# A nanobody against the sheet of ribosomal protein bS6

A tryptophan, flanked by tyrosines and glutamates, marks the binding site on the strands of the target, small ribosomal subunit protein bS6 from a Bacteroidota bacterium. The binder was a 126-residue nanobody. All structures and effects described here came from computation, not from experiment.

Target sequence: MPRLDPVNQYEVTQIWPPDLSPEEYKTYLEEFNTFLTQNGAEIVNQEVWGLRRLAYPIAKRESGYYVYTEFRSPASFLGQLRRYLQLRSYVLRELIVKLDKHAVEFNRRRQEKLRNQTPSQV

Starting nanobody: EVQLVESGGGLVQAGDSLRLSCTASGRLGDNYLVAWFRQAPGKEREFVSVIIPKLAFIDYADSVRGRFSISADSAKNTVYLQMNSLKPEDTAVYYCAVDARGSFRGRRVEESYDHWGQGTQVTVSS

Predicted starting complex, target first:
Amino acid sequence: MPRLDPVNQYEVTQIWPPDLSPEEYKTYLEEFNTFLTQNGAEIVNQEVWGLRRLAYPIAKRESGYYVYTEFRSPASFLGQLRRYLQLRSYVLRELIVKLDKHAVEFNRRRQEKLRNQTPSQV
Amino acid sequence: EVQLVESGGGLVQAGDSLRLSCTASGRLGDNYLVAWFRQAPGKEREFVSVIIPKLAFIDYADSVRGRFSISADSAKNTVYLQMNSLKPEDTAVYYCAVDARGSFRGRRVEESYDHWGQGTQVTVSS
Repeated sequence: MPRLDPVNQYEVTQIWPPDLSPEEYKTYLEEFNTFLTQNGAEIVNQEVWGLRRLAYPIAKRESGYYVYTEFRSPASFLGQLRRYLQLRSYVLRELIVKLDKHAVEFNRRRQEKLRNQTPSQV
Repeated sequence: EVQLVESGGGLVQAGDSLRLSCTASGRLGDNYLVAWFRQAPGKEREFVSVIIPKLAFIDYADSVRGRFSISADSAKNTVYLQMNSLKPEDTAVYYCAVDARGSFRGRRVEESYDHWGQGTQVTVSS
């Protein structure tokens, strides 16, 4: 039952070639974002890091163009996402990770709450 | 499970170089981050550098950018931190840490790291 799948938060980091045109970068990003939203994913945050030196060459390139996206979706969407990325020759690398941000974010909010409560410091 | 051992610390003079090593016992899988953090006396632990091998990604704290370089040798299960042009302000215990989940978002956040080494002391005299 797809409607019963829990919605999780994920991040996906992509590396694209460093020598695309500005128009190509824009078009590919728009296509990717449209793919996500048309398939029931919600974009939570996106950061275009741009050109960065690679730790080691990929496809004989010394640099890559990094795109980072946080999204919410059911786990069942991930197969479609991997397929989408694998079919695009300009995606040199991708890494999809399920975020455990609740633990990090919960601890941060708990620490802030405790700092702001003067009489109650458990 | 995974244990990390740092080595290569020592006492040097300003302007000198040192290379730290972090060797993992056991397998880290395919999606991991290795970072260096440091803690000077009386200060909080701070991010120094990170490598994400799967993404060929490297980053540095601003205070060390241009002077330090991080690298990995997967055959030896080891990550290195080459520290050049050392300053007295670099004096600290240096820790290597691993996030086996590979979270890019958490790459600079010490709470995201599951496994830590014992630390190695670096002392830079003027």

Residues are numbered sequentially along each chain, without an antibody numbering scheme. Replacements always refer to the binder, and each candidate was compared with the baseline, the best design up to that point.

## The edges of CDR2 and CDR3

The first candidate carried P53R in CDR2, where the binder's proline made a backbone hydrogen bond to target Y56. The variant was predicted to bind more strongly and became the baseline. Arginine kept that bond, but the pose shifted: binder R105 gained a salt bridge with target E47 and packing on Y68 and F106, while a few other contacts disappeared. Releasing proline's backbone constraint may have let the nanobody settle differently.

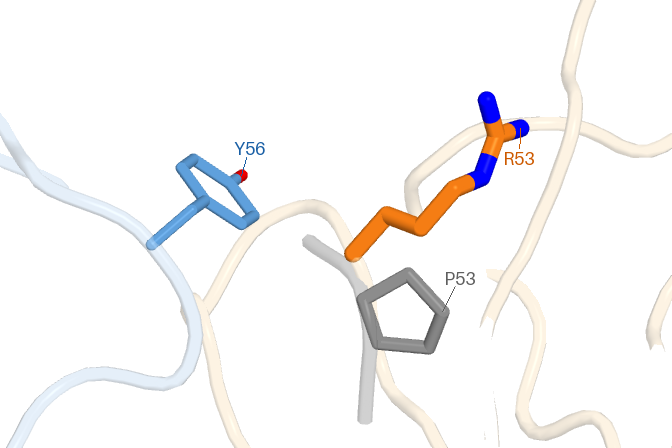
P53R beside target Y56, with the old side chain gray, the new one orange and target residues blue. Only one of the repeated predictions is pictured each time, with dashes for its possible hydrogen bonds; the discussion ignores those that don't recur across predictions.

R105S, in CDR3, removed an arginine that paired with target E47 and lay against Y68, F106, N107 and the like-charged R110. The modelled interface was about as good as the baseline's, so the baseline stood. Serine still touched target Y68 and hydrogen-bonded to E11 and N107. These bonds, and relief from repulsion, may have offset the lost salt bridge.

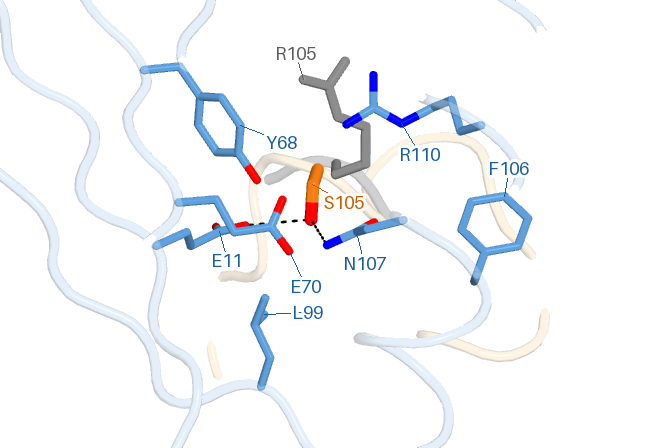
R105S among target E11, Y68, F106, N107 and R110.

L33A/V109N changed a CDR1 and a CDR3 residue, neither in steady contact with the target. Together they were expected to tighten binding, and both joined P53R in the baseline. Binder A33 remained out of contact and N109 only grazed target F106. Elsewhere, binder F57 reached target W49, R101 formed a salt bridge with target D100, and R105 regained a backbone hydrogen bond to target E11. The benefit was probably indirect and could not be assigned to either replacement.

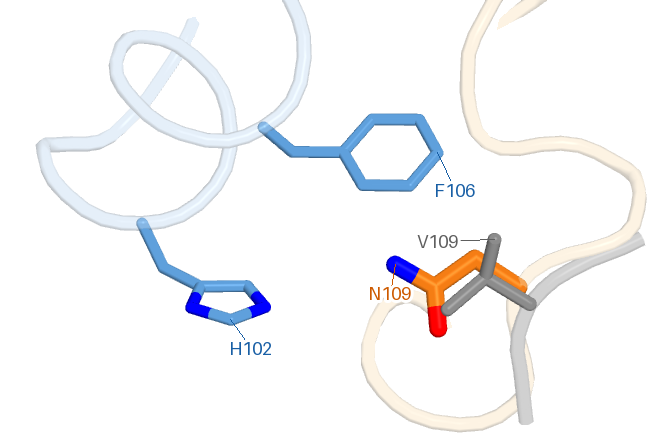
V109N near target H102 and F106.

S103Y enlarged a CDR3 serine that only brushed target E11 and V97. The predicted result was poorer binding. Tyrosine packed on target V97, L99, D100 and A103 and hydrogen-bonded to D100, but binder R105 lost its hold on target E11 and N107. The ring may have won its contacts by displacing the neighboring loop residues.

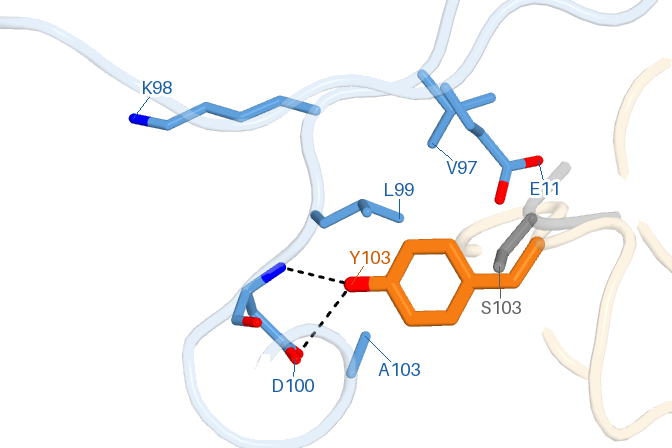
S103Y with target E11, V97, L99, D100 and A103.

## Beside the target's R93–V97 strand

G29S/K54R combined a change at a CDR1 glycine that had no steady contact with one at a CDR2 lysine that made a backbone hydrogen bond to target R93. This variant was computed to bind less strongly than the baseline. Binder R54 added a salt bridge with target E94 and packing on R93 and L95, while S29 stayed out of contact. Placing a positive charge close to target R93 may have hurt, as may binder F57's loss of target W49, but the two replacements were not separated.

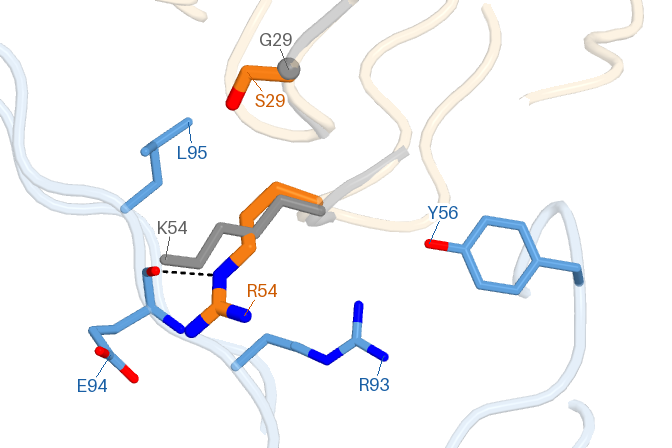
G29S/K54R, with target Y56, R93, E94 and L95.

K54G removed the side chain from that same lysine beside target R93. The interface was predicted to be roughly equal to the baseline's, and lysine was kept. Glycine scarcely touched target Y56 and R93. Some CDR2 packing was lost, while CDR3 gained hydrogen bonds to target K98 and E11, suggesting that the lysine contributed little that could not be made up elsewhere.

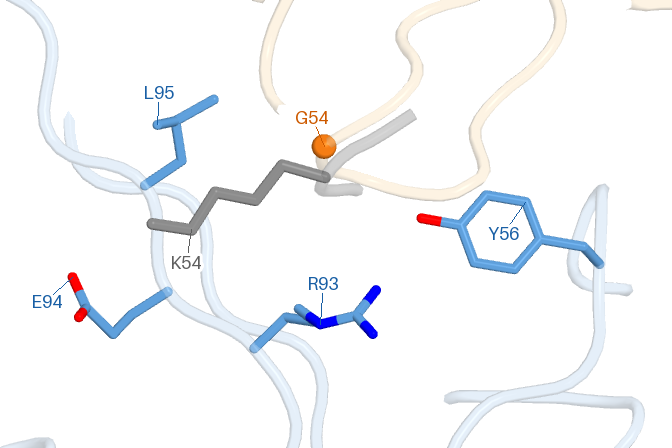
K54G near target Y56, R93, E94 and L95.

S103R put a long, charged side chain in place of the serine skimming target E11 and V97. On its own, it was expected to loosen binding. Arginine lay against target L99 and A103 without forming a salt bridge, and binder R105 again lost target E11 and N107. That tyrosine and arginine caused the same losses suggested limited room for bulk here.

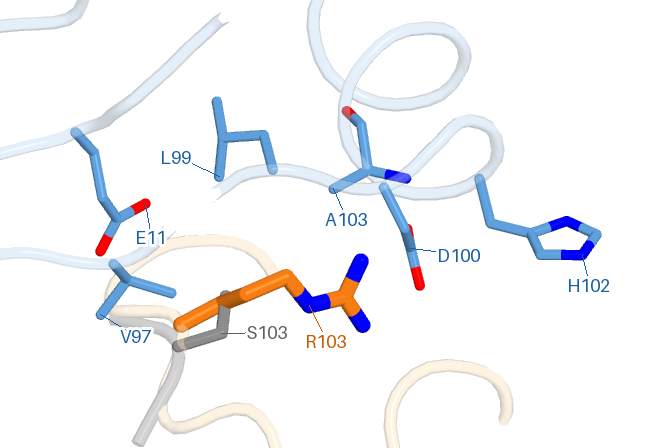
S103R with target E11, V97, L99, D100 and A103.

## CDR3 near the target helix

R107D/N109F altered two binder residues in faint contact with target W49 and F106, respectively. The prediction was much poorer binding. Binder F109 packed on target F106 and R110, D107 had no steady partner, and R105 lost its packing on target N107. An aspartate may be unwelcome near this glutamate-bearing sheet, or the ring may have disturbed the loop; the contacts alone did not explain so large a drop.

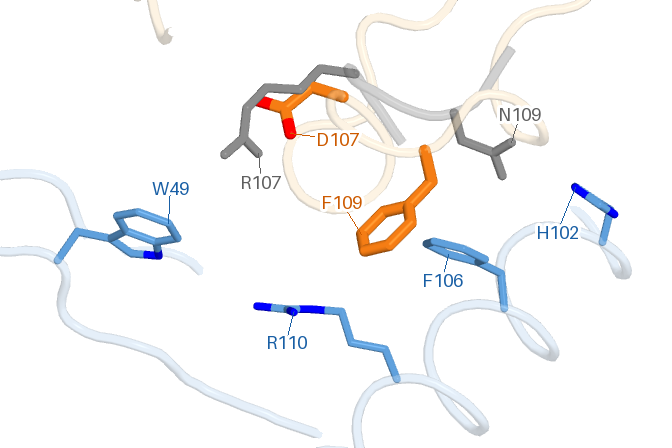
R107D/N109F, with target W49, H102, F106 and R110.

## The sheet from T13 to W49

L55I/G102S changed a CDR2 leucine that packed on target T13, I15 and L95 and made a backbone hydrogen bond to Y66, along with a CDR3 glycine lightly touching target E11, L95 and V97. The variant was predicted to bind far less strongly. Isoleucine kept the leucine's partners and serine just reached target V97, but binder K54, A56 and R101 lost contacts with target R93, I58 and D100, respectively. Either isoleucine's branching near the backbone or the loss of glycine's flexibility could have strained a loop.

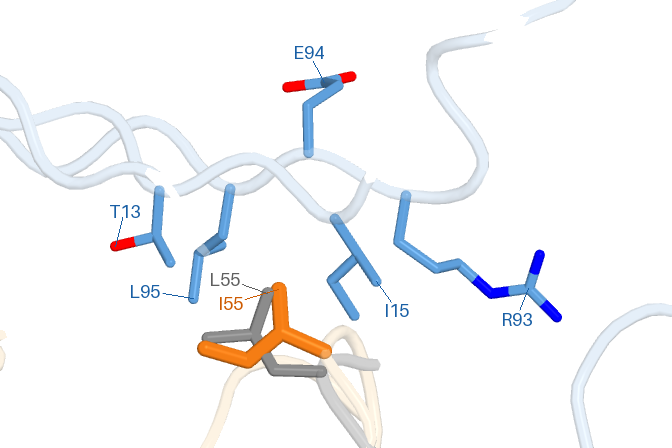
L55I against target T13, I15, R93, E94 and L95.

L55Y/F57I replaced that leucine and the CDR2 phenylalanine resting on target W49, R52 and Y66. The computed interface was far worse than the baseline's. No reliable pose emerged, so new contacts could not be read. Enlarging one hydrophobic side chain while shrinking the other may have spoiled the fit to the sheet.

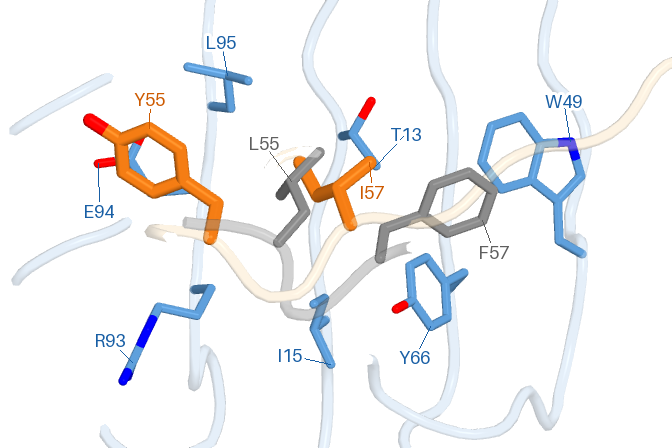
L55Y/F57I, with target T13, I15, W49, Y66 and L95.

L55V shortened the leucine spanning target T13, I15 and L95. Taken alone, it was expected to bind less tightly than the baseline. Valine kept target T13 and the backbone bond to Y66 but no longer packed on I15 or L95. It was probably too short to cover this largely nonpolar patch.

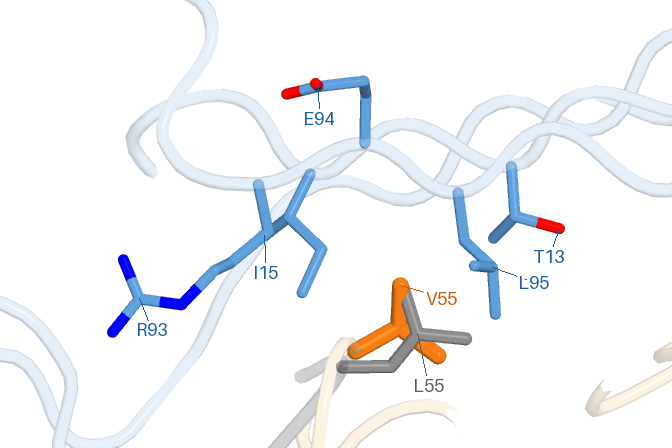
L55V with target T13, I15, R93, E94 and L95.

L55S/F104R exchanged the same leucine and a CDR3 phenylalanine that packed on target W49 and Y68 and made a backbone hydrogen bond to E11. Predicted binding fell sharply. The model could not place this variant with confidence. Putting polar side chains on both hydrophobic patches plausibly removed much of the interface's support, although each replacement's share was unknown.

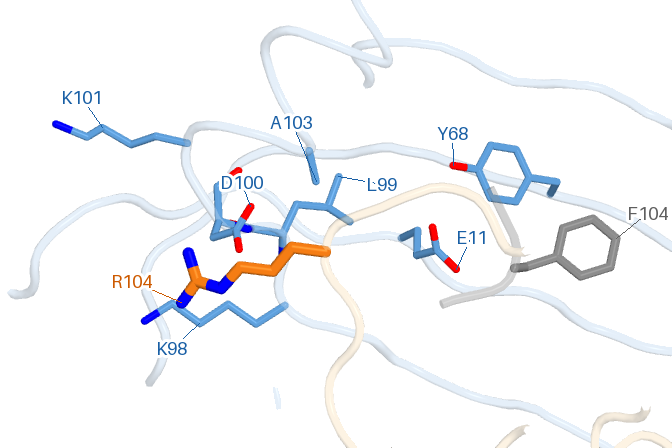
F104R laid onto the baseline's pose, with target E11, Y68, K98, L99 and D100.

L55F offered an aromatic ring in place of the leucine on target T13, I15 and L95. The variant was modelled as binding less strongly than the baseline. Phenylalanine retained all those partners and also reached target R93 and E94. Considered alongside valine, this suggested that the patch suited leucine's size and shape, and that touching more residues did not ensure a better fit.

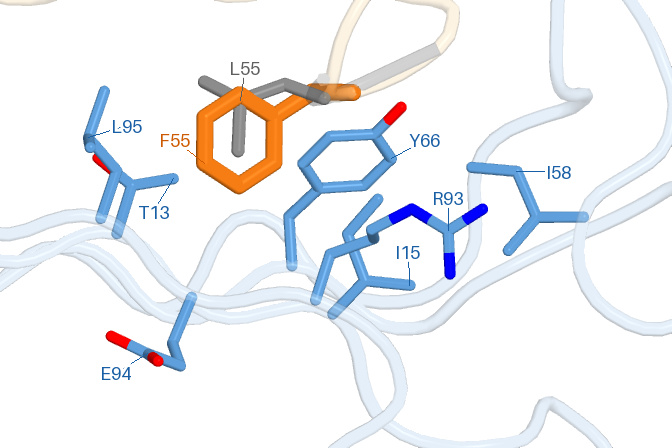
L55F among target T13, I15, Y66, R93, E94 and L95.

## Polar and aromatic contacts across both loops

R105Q/E111Q neutralized two CDR3 charges. Binder R105 had a salt bridge with target E47, a backbone bond to E11 and packing on Y68, N107 and R110, whereas E111 had no steady contact. The predicted interface was about level with the baseline's, and neither replacement was retained. Binder Q105 kept the backbone bond and packing and hydrogen-bonded to target E47 and R110, while Q111 stayed out of contact. A neutral amide can serve both acidic and basic neighbors, which may have compensated for the salt bridge.

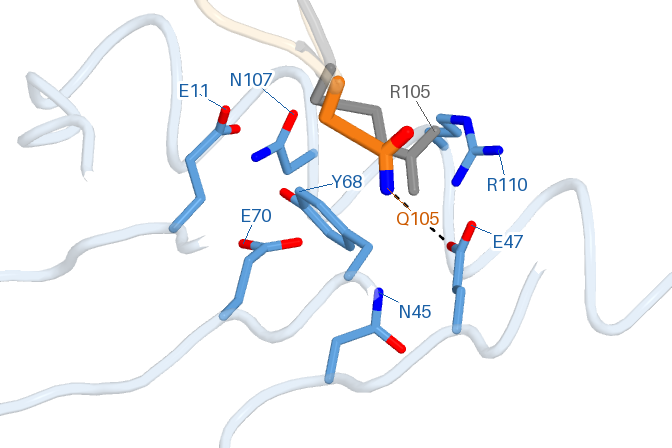
R105Q among target E11, E47, Y68, N107 and R110.

R53Y/S103G changed the arginine whose backbone bonded to target Y56 and the serine that grazed target E11 and V97. The pair was expected to weaken binding. Tyrosine kept the bond and added packing on target Y56, and glycine made only slight contacts. However, binder A56, F57 and R105 lost contacts with target I58, W49 and E11, respectively. Either replacement might have unsettled the loops.

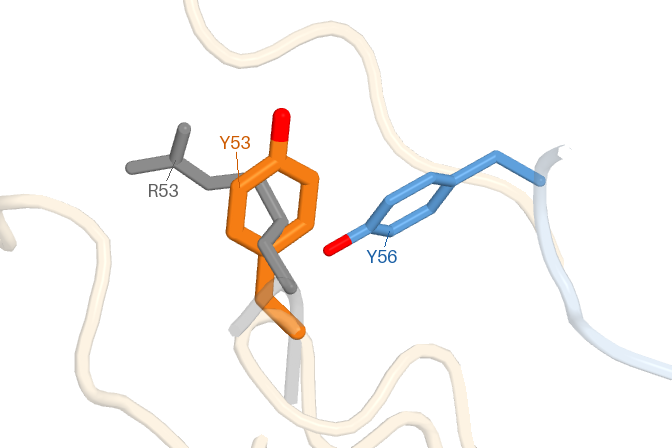
R53Y beside target Y56.

F57H/F104S replaced both binder phenylalanines on target W49, the first also touching R52 and Y66 and the second Y68. The computed outcome was much poorer binding. Histidine only brushed target A55. Serine kept the backbone bond to target E11 and added a hydrogen bond to T13, but the aromatic packing at both positions was gone. One polar bond was probably a poor exchange for that buried surface.

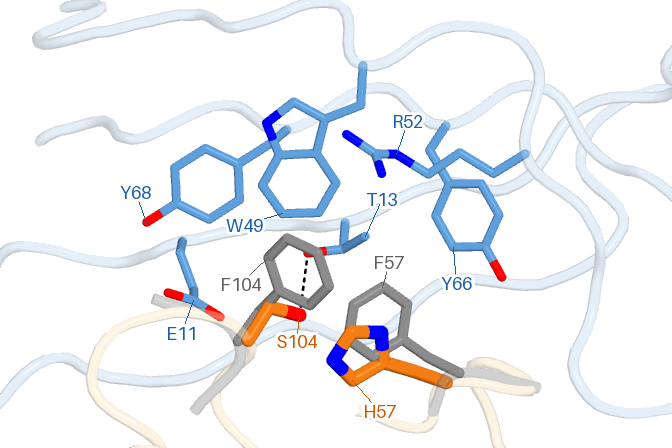
F57H/F104S, with target E11, T13, W49, R52, Y66 and Y68.

K54H/R105Q changed the lysine bonded through the backbone to target R93 and the arginine paired with target E47. The variant was predicted to bind about as strongly as the baseline, which remained in place. Histidine kept the bond, added another to the backbone of target E94 and packed on L95. Glutamine again hydrogen-bonded to target E47 and preserved the arginine's packing. Neither positive charge appeared essential.

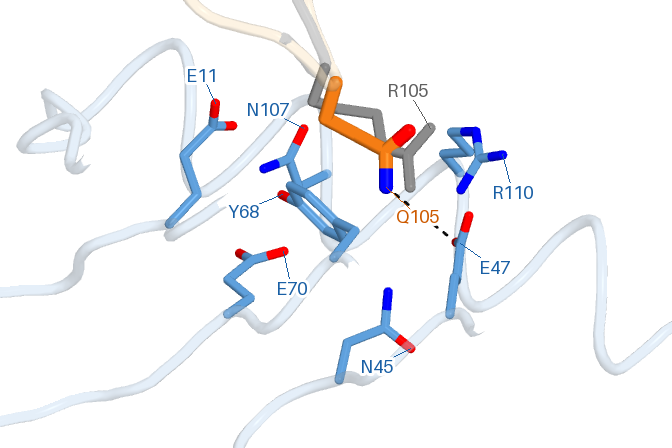
R105Q with target E11, E47, Y68, N107 and R110.

## What this target asks of a binder

The best design overall was L33A/P53R/V109N. It had a confidently modelled interface and was predicted to bind far better than the starting nanobody.

Final nanobody: EVQLVESGGGLVQAGDSLRLSCTASGRLGDNYAVAWFRQAPGKEREFVSVIIRKLAFIDYADSVRGRFSISADSAKNTVYLQMNSLKPEDTAVYYCAVDARGSFRGRRNEESYDHWGQGTQVTVSS

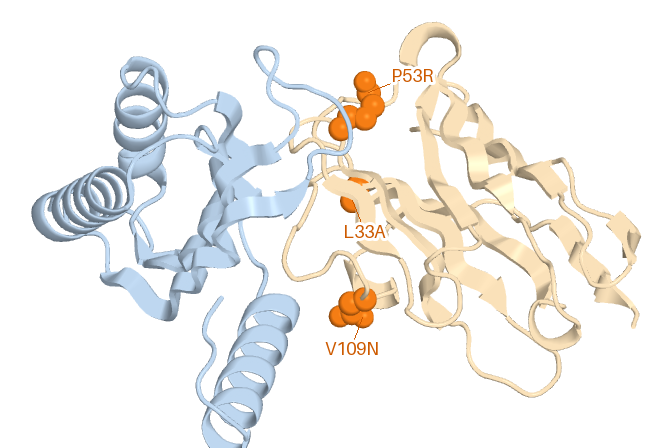
The whole final complex, with the target pale blue, the binder pale orange and side chains that differ from the start as orange spheres.

The predictions favored a hydrophobic core: binder L55 on target T13, I15 and L95, and binder F57 and F104 on target W49 and its neighboring tyrosines. Leucine outperformed both a smaller and a larger side chain, while the evidence for the phenylalanines came only from paired replacements. Around this core, binder A56 packed into the target's L54–I58 loop, backbone hydrogen bonds secured target E11, A55, Y56, Y66 and R93, and binder R101 paired with target D100.

At the binder's edges, the predictions favored arginine over proline at 53, the A33/N109 pair, and serine at 103. Position 105 accepted arginine, serine or glutamine, all able to hydrogen-bond, and position 54 tolerated glycine or histidine. They argued against bulk at 103, resizing L55 and making the core polar, and gave reason for caution with G29S/K54R, R53Y/S103G, L55I/G102S and R107D/N109F. Several of the candidates predicted to bind more weakly had gained local contacts while losing others elsewhere, so a replacement is best judged by the whole interface.